Mutations in a nanobody against a tetratricopeptide repeat protein

The target is a tetratricopeptide repeat-containing protein from Sphingobacteriaceae.

Target sequence: MIIFEGSRVDKFKYCNMSNRIEELTVFLQESPKDPFLKYALTMEYRKMGDVVKTRAGFEELVRDHADYVGTYYHYAKFLEEQQEKEEALLIYQKGMEIAQQKRNRHAYGELLGAYNLALGVSEDDDWDD

Starting nanobody, numbered sequentially along the chain: QVQLQESGGGLVQPGGSLRLSCAASGTTLGAGSNGWYRQAPGKERELVASIMSRGLTIYAESVEGRFTISRDNVKNTLYLQMNSLKPEDTAMYYCRDSLTGSWGQGTQVTVSS

Backbone model:
Amino acid sequence: MIIFEGSRVDKFKYCNMSNRIEELTVFLQESPKDPFLKYALTMEYRKMGDVVKTRAGFEELVRDHADYVGTYYHYAKFLEEQQEKEEALLIYQKGMEIAQQKRNRHAYGELLGAYNLALGVSEDDDWDD
Amino acid sequence: QVQLQESGGGLVQPGGSLRLSCAASGTTLGAGSNGWYRQAPGKERELVASIMSRGLTIYAESVEGRFTISRDNVKNTLYLQMNSLKPEDTAMYYCRDSLTGSWGQGTQVTVSS
Repeated sequence: MIIFEGSRVDKFKYCNMSNRIEELTVFLQESPKDPFLKYALTMEYRKMGDVVKTRAGFEELVRDHADYVGTYYHYAKFLEEQQEKEEALLIYQKGMEIAQQKRNRHAYGELLGAYNLALGVSEDDDWDD
Repeated sequence: QVQLQESGGGLVQPGGSLRLSCAASGTTLGAGSNGWYRQAPGKERELVASIMSRGLTIYAESVEGRFTISRDNVKNTLYLQMNSLKPEDTAMYYCRDSLTGSWGQGTQVTVSS
């Protein structure tokens, strides 16, 4: 059971994130073009609340690893959190395009659902081929 | 006071080119996203292109390959190079700074034969 006391919660949270960031940084030195490692590191910075490094990580993923489908859902959600909704909608659409090119129906459906939710549509439109 | 001033709009024939500029004062472009939006008569305002804080550019599908967004951090100015213009690109074009939520007054682009 998690008991809320600011300093204790922050201590555990910070320590855990710092260890993973160090490990991912070392792995990236060995495999600097691995999109999963860059994605994982970006997600750790997001959990940490480091907006600057999170933005940089997602932008690098789209620029250098445009076909890494896992990026688009989380990048667009991050943009919504930053009150950049119109950019998020374009990122969802780009992700749907990539998912369709790869015939990844699951990713396409998740992106479409998130896209519709961002538009203010509560219905979930599943894509059936 | 944040001010965004668009310029460069005009009348052009289909297939022509225009370059829009947006000079900013009272804010520094690039801390967030900076974008060009457009609104045609009777339609909702839509994002056309955005350049993100670290330089990533994104485009609406309808303009990709024809329009290029760029930002000059020294001049604090946002640009939109519009090539291969079509009648459906006719709209009022607005500059936006996401950090401050500020909009320009708009510049009219009209593509007509």

All structures and binding effects described here are computed, and only experiments could confirm them.

Is the binder with Ser98Arg predicted to bind more weakly or more strongly than the starting design? More strongly. In the binder's CDR3, Ser98 only grazes target Glu84. Arginine lies against that residue, hydrogen-bonds to the backbone of target Gln83 and forms salt bridges with Glu86 and Glu87, so a long, positive side chain seems to suit this acidic patch. Elsewhere, binder Glu64 gains a salt bridge with target Lys94, while binder Ser50 loses its contacts with Glu87. Ser98Arg joins the parent sequence, the best design so far and the base for further mutations.

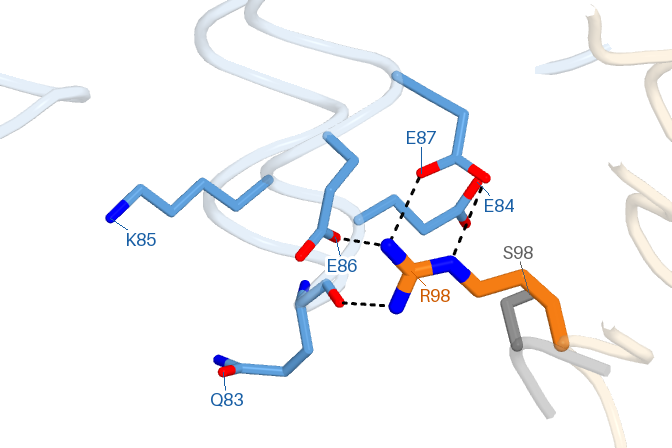
Ser98Arg, with the old side chain in gray, the new one in orange and target residues Gln83 to Glu87 in blue. Dashes in these pictures mark polar contacts in a single prediction; the text follows the consensus of the predictions, so the two can differ.

Could Leu56Pro weaken the interaction with the target? Yes, it is predicted to. Leu56 in CDR2 rests against target Glu59, Val62 and Arg63, and its backbone hydrogen-bonds to Glu59. Proline, which has no backbone amide hydrogen, keeps only Val62 and Arg63. Binder Gly55 also loses its bond to Glu59, and binder Met52 trades target Leu79 and Glu87 for Tyr75. A new salt bridge from binder Arg54 to Glu59 apparently cannot compensate.

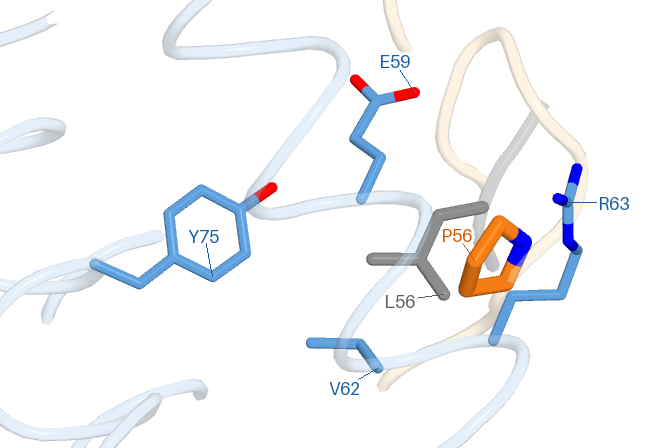
Leu56Pro beside target Glu59, Val62, Arg63 and Tyr75.

Is the Met52Ala design worse at binding than the parent sequence? Yes, it is predicted to be far worse. Met52 in CDR2 reaches target Glu59, Leu79 and Glu87, whereas the alanine design cannot be placed reliably on the target. A lone methyl group is probably too short to supply the same nonpolar packing.

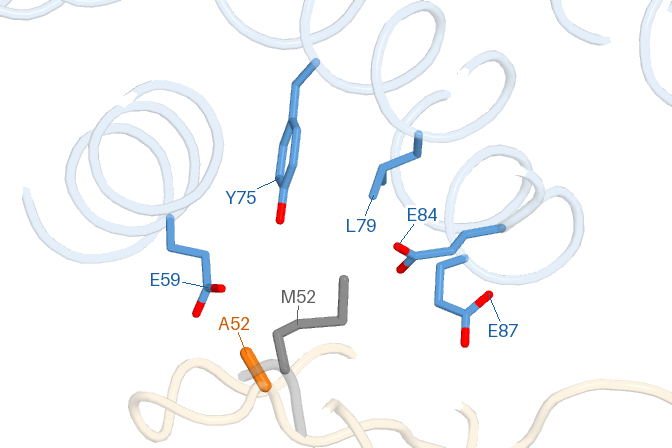
Met52Ala laid onto the parent's pose, near target Glu59, Tyr75, Leu79 and Glu87.

Does Leu56Tyr make predicted binding weaker or stronger? Much weaker. Leucine fits against Glu59, Val62 and Arg63 on a target helix, but with tyrosine no dependable complex emerges. The larger, rigid ring may not fit the space that leucine occupies.

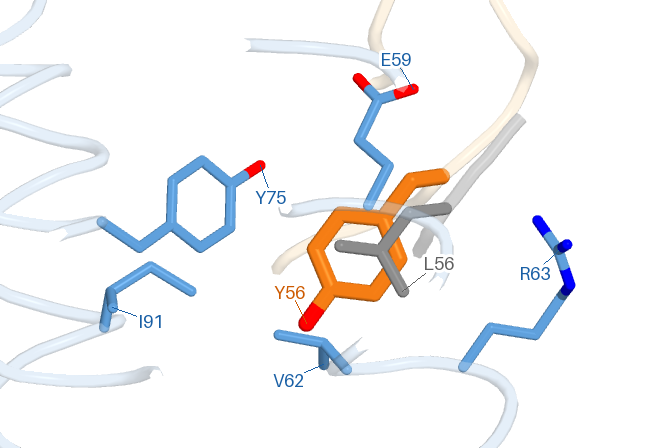
Leu56Tyr with target Glu59, Val62, Arg63, Tyr75 and Ile91.

Could Arg98Tyr loosen the binder's hold? Yes, a large loss is predicted, and the binding arrangement becomes uncertain. Tyrosine is large and can form a hydrogen bond, but it has no charge to replace arginine's salt bridges with target Glu86 and Glu87. Size alone seems insufficient here.

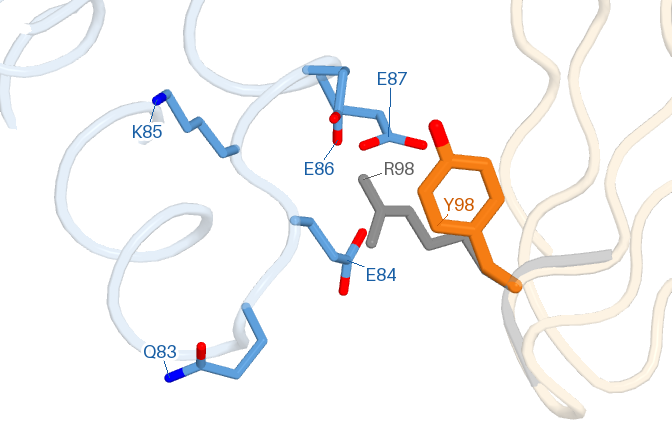
Arg98Tyr laid onto the parent's pose, beside target Gln83 to Glu87.

Does the Arg98Lys design bind less well than the parent sequence? Yes, its computed binding is weaker. Lysine keeps both salt bridges, to target Glu86 and Glu87, and still lies against Glu84, but the hydrogen bond to the Gln83 backbone is gone. Arginine's broad guanidinium group can probably serve more partners at once than lysine's single amino group, and Arg98 stays.

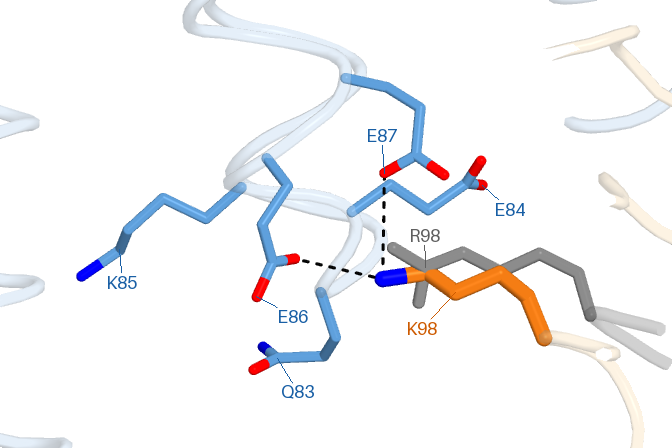
Arg98Lys with target Gln83, Glu84, Glu86 and Glu87.

Is the binder with Ser33Asp weaker or stronger? It is predicted to be much weaker. Ser33 in CDR1 only brushes target Glu84 and Glu87, and the aspartate design has no reliable bound structure. A negative charge beside two glutamates would plausibly be repelled, so even a lightly engaged position can restrict the choice of side chain.

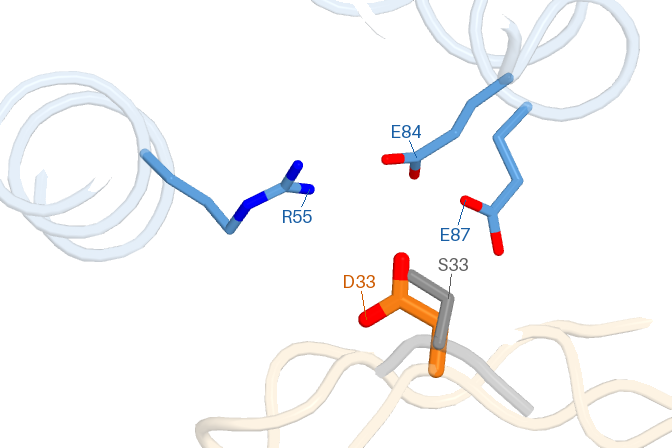
Ser33Asp near target Arg55, Glu84 and Glu87.

Might Gly55Leu weaken the interaction? Yes, it is expected to weaken it greatly. Gly55 in CDR2 hydrogen-bonds to target Glu59 through its backbone, and with leucine the binder finds no well-defined position. Glycine allows backbone shapes that other residues resist, so adding a side chain may distort the loop or crowd the target.

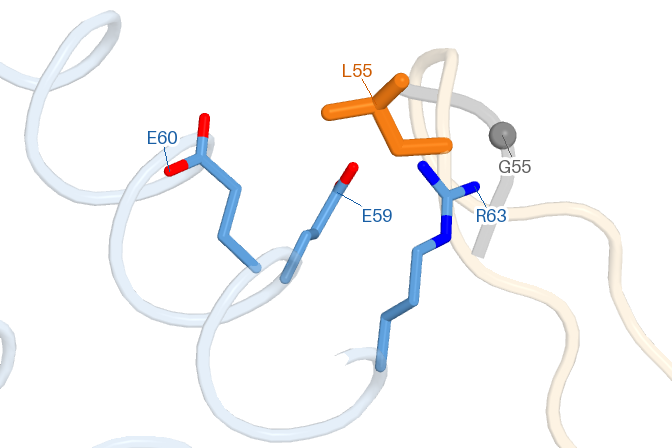
Gly55Leu beside target Glu59, Glu60 and Arg63.

Is the Ile58Thr design a poorer binder than the parent sequence? Yes, far poorer in the prediction. Ile58 in CDR2 sits against target Glu87, Leu90 and Ile91, while threonine gives no trustworthy complex. Although similarly branched, threonine is smaller and polar, which probably makes it a poor cover for this largely nonpolar spot.

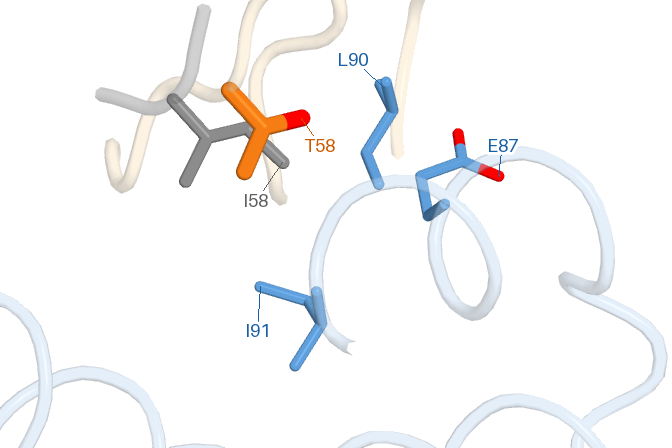
Ile58Thr with target Glu87, Leu90 and Ile91.

Does Gly55Lys give weaker or stronger binding? Much weaker binding is predicted. A positive charge might seem a good match for target Glu59, to which the glycine backbone bonds, yet the design cannot be positioned with confidence. Since leucine fares similarly, the likely problem is the loss of glycine's small size or backbone freedom.

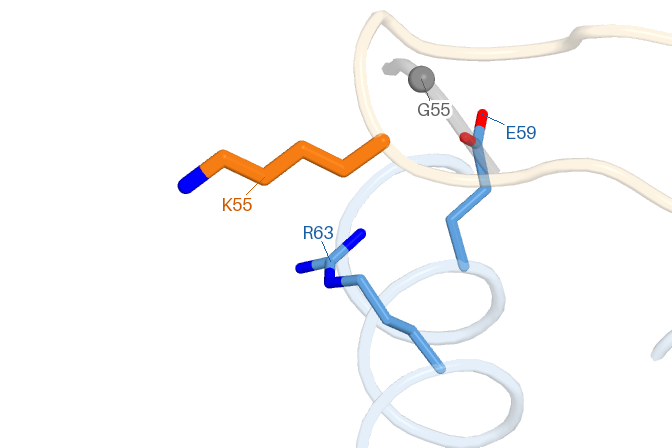
Gly55Lys laid onto the parent's pose, near target Glu59 and Arg63.

Could Leu56His weaken binding? Yes, the computed loss is large. Leucine's fit against target Glu59, Val62 and Arg63 gives way to an uncertain arrangement. Histidine, like tyrosine, brings a flat and more polar ring to a site that appears to prefer leucine's aliphatic shape.

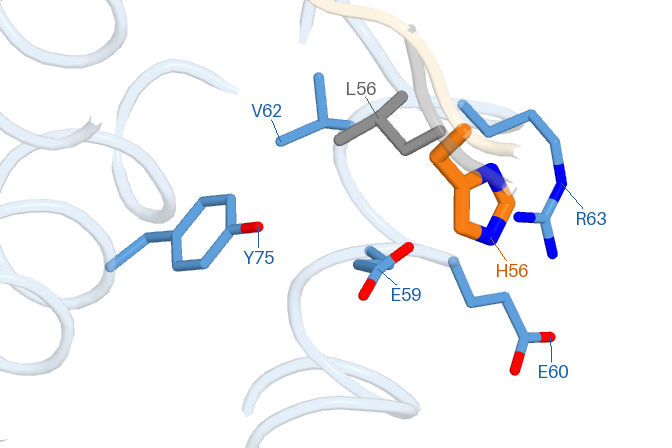
Leu56His laid onto the parent's pose, with target Glu59, Val62, Arg63 and Tyr75.

Is the Arg96Lys design worse at binding than the parent sequence? Yes, it is predicted to be far worse. Arg96 in CDR3 makes only a marginal contact with target Glu86, and lysine makes no lasting contact at all. The positive charge is preserved, and the contacts do not explain so large a loss.

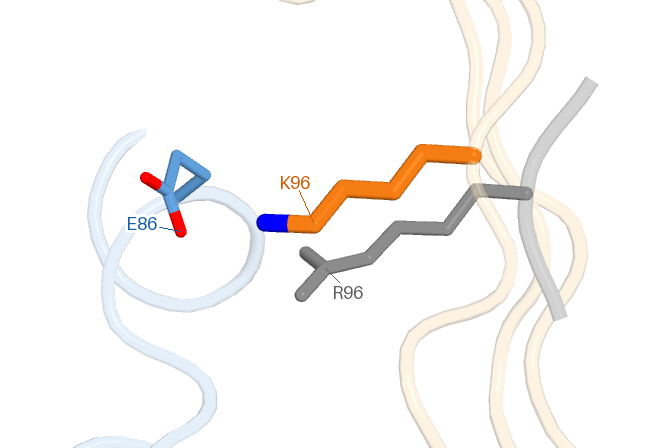
Arg96Lys with target Glu86.

Is binding weaker or stronger with Arg54Glu? Much weaker, by prediction. Arg54 in CDR2 lies against target Ala56 and Glu59 and bonds to Glu59 through its backbone. The glutamate design has no convincing placement, perhaps because its negative charge repels the very glutamate that this loop grips.

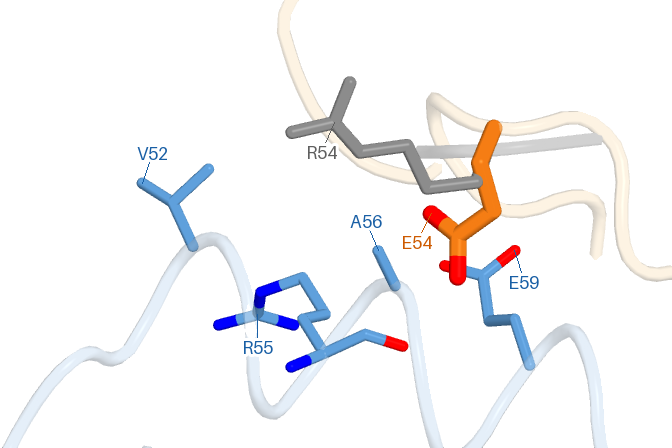
Arg54Glu laid onto the parent's pose, beside target Val52, Arg55, Ala56 and Glu59.

Could Ser53Glu weaken the interaction with the target? That is unlikely, as it is predicted to strengthen it. Ser53 in CDR2 hydrogen-bonds to target Glu59. Glutamate bonds to Glu59 through its backbone and also reaches target Arg55, resting against it and forming a salt bridge. Having a positive partner probably explains why glutamate helps here although it hurts at position 54. The parent sequence now carries Ser53Glu/Ser98Arg.

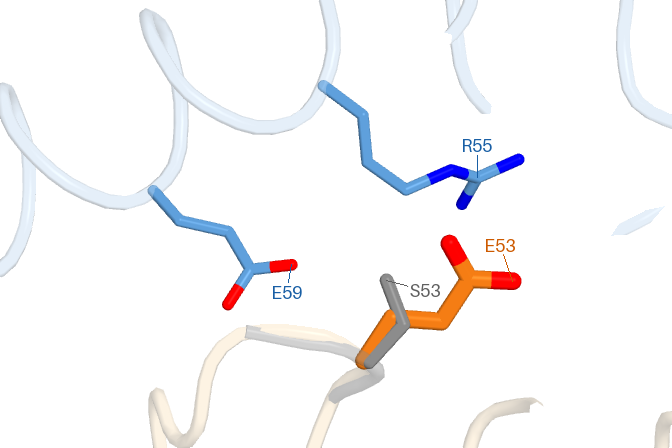
Ser53Glu with target Arg55 and Glu59.

Does the Arg54His design bind less well than this parent sequence? Yes, its predicted binding is weaker. Histidine keeps arginine's contacts with target Ala56 and Glu59, including the backbone bond, and adds one with Arg55. However, binder Met52 loses target Leu79, and binder Ile58 loses target Ile91. These nonpolar losses may outweigh the local gain.

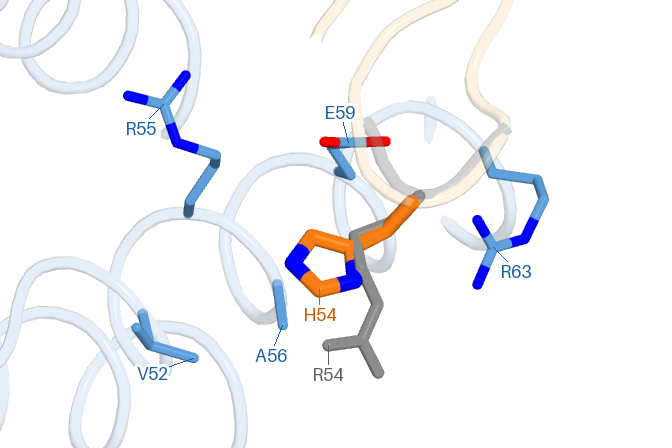
Arg54His near target Arg55, Ala56, Glu59 and Arg63.

Is the binder with Arg96Ala weaker or stronger? It is computed to be weaker. Arginine's faint contact with target Glu86 disappears, and alanine makes no consistent contact in its place. With lysine also unfavorable, arginine may help to shape the binder itself, though the contacts leave the reason open.

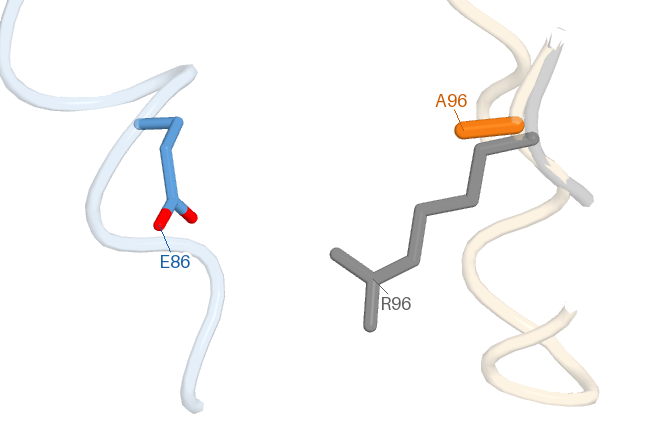
Arg96Ala with target Glu86.

Might Leu56Met weaken the interaction? Yes, a large drop is predicted. In this parent sequence, leucine touches target Glu59, Val62, Arg63 and Tyr75, whereas methionine yields no reliable complex. Methionine is nonpolar and similar in size, but unbranched and more flexible, which suggests that shape matters here as well as hydrophobicity.

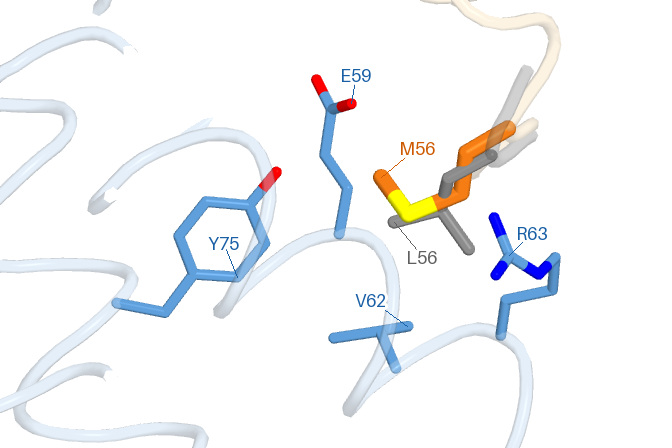
Leu56Met beside target Glu59, Val62, Arg63 and Tyr75.

Is the Arg98Ser design, which restores the starting residue, worse at binding than the parent sequence? Yes, it is predicted to be far worse. Serine holds none of arginine's contacts with target Gln83, Glu84, Glu86 and Glu87, and binder Glu53 loses its backbone bond to target Glu59. Binder Ser33 and Ser50 regain hydrogen bonds to Glu84 and Glu87, respectively, but these appear to be poor substitutes for the salt bridges. Arg98 is kept.

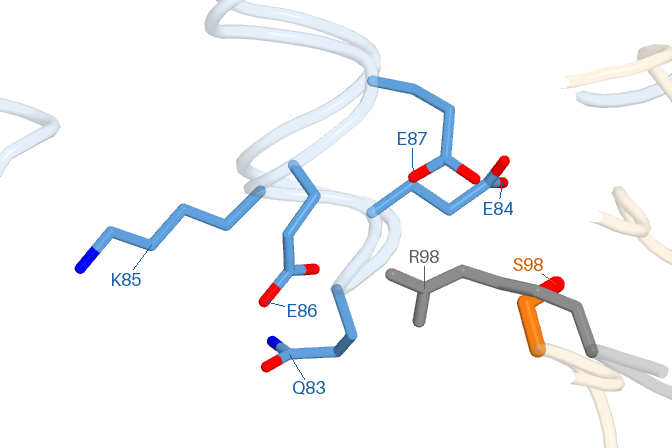
Arg98Ser beside target Gln83 to Glu87.

The best design overall carries Ser53Glu/Ser98Arg. It is predicted to bind far better than the starting nanobody, and its interface is modelled with confidence.

Its sequence: QVQLQESGGGLVQPGGSLRLSCAASGTTLGAGSNGWYRQAPGKERELVASIMERGLTIYAESVEGRFTISRDNVKNTLYLQMNSLKPEDTAMYYCRDRLTGSWGQGTQVTVSS

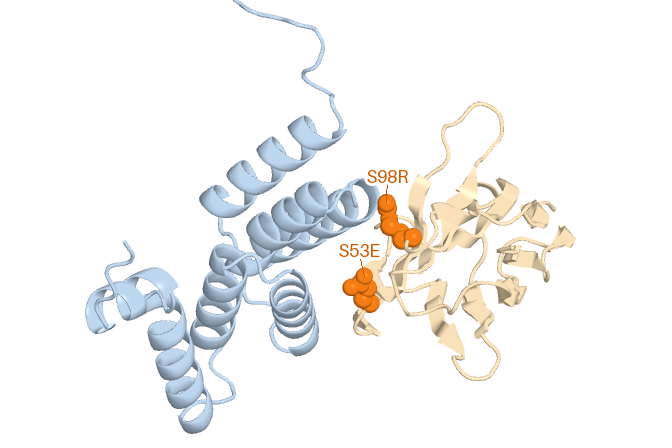
The whole final complex, with the target in pale blue, the binder in pale orange and the Ser53Glu/Ser98Arg side chains as orange spheres.

The predictions favor a binder that matches this target's charges locally. Arginine at binder position 98 serves the acidic stretch of Glu84, Glu86 and Glu87 better than lysine, and far better than tyrosine or serine. Glutamate at position 53 pairs with target Arg55. The binder's framework adds contacts, with Tyr37 and Leu47 against target Glu86 and a salt bridge from Glu64 to target Lys94, though no mutation tests these.

They also favor a CDR2 whose backbone, from position 53 to 56, hydrogen-bonds to target Glu59, with arginine at 54 and glycine at 55. Nonpolar packing comes from binder Met52 on target Leu79, binder Leu56 on target Val62 and Tyr75, and binder Ile58 on target Leu90 and Ile91. Binder Arg96 is worth keeping despite its slight contact. The predictions disfavor negative charge at binder positions 33 and 54, histidine at 54, long side chains at 55, smaller residues at 52 and 58, and proline, aromatic rings or even methionine at 56.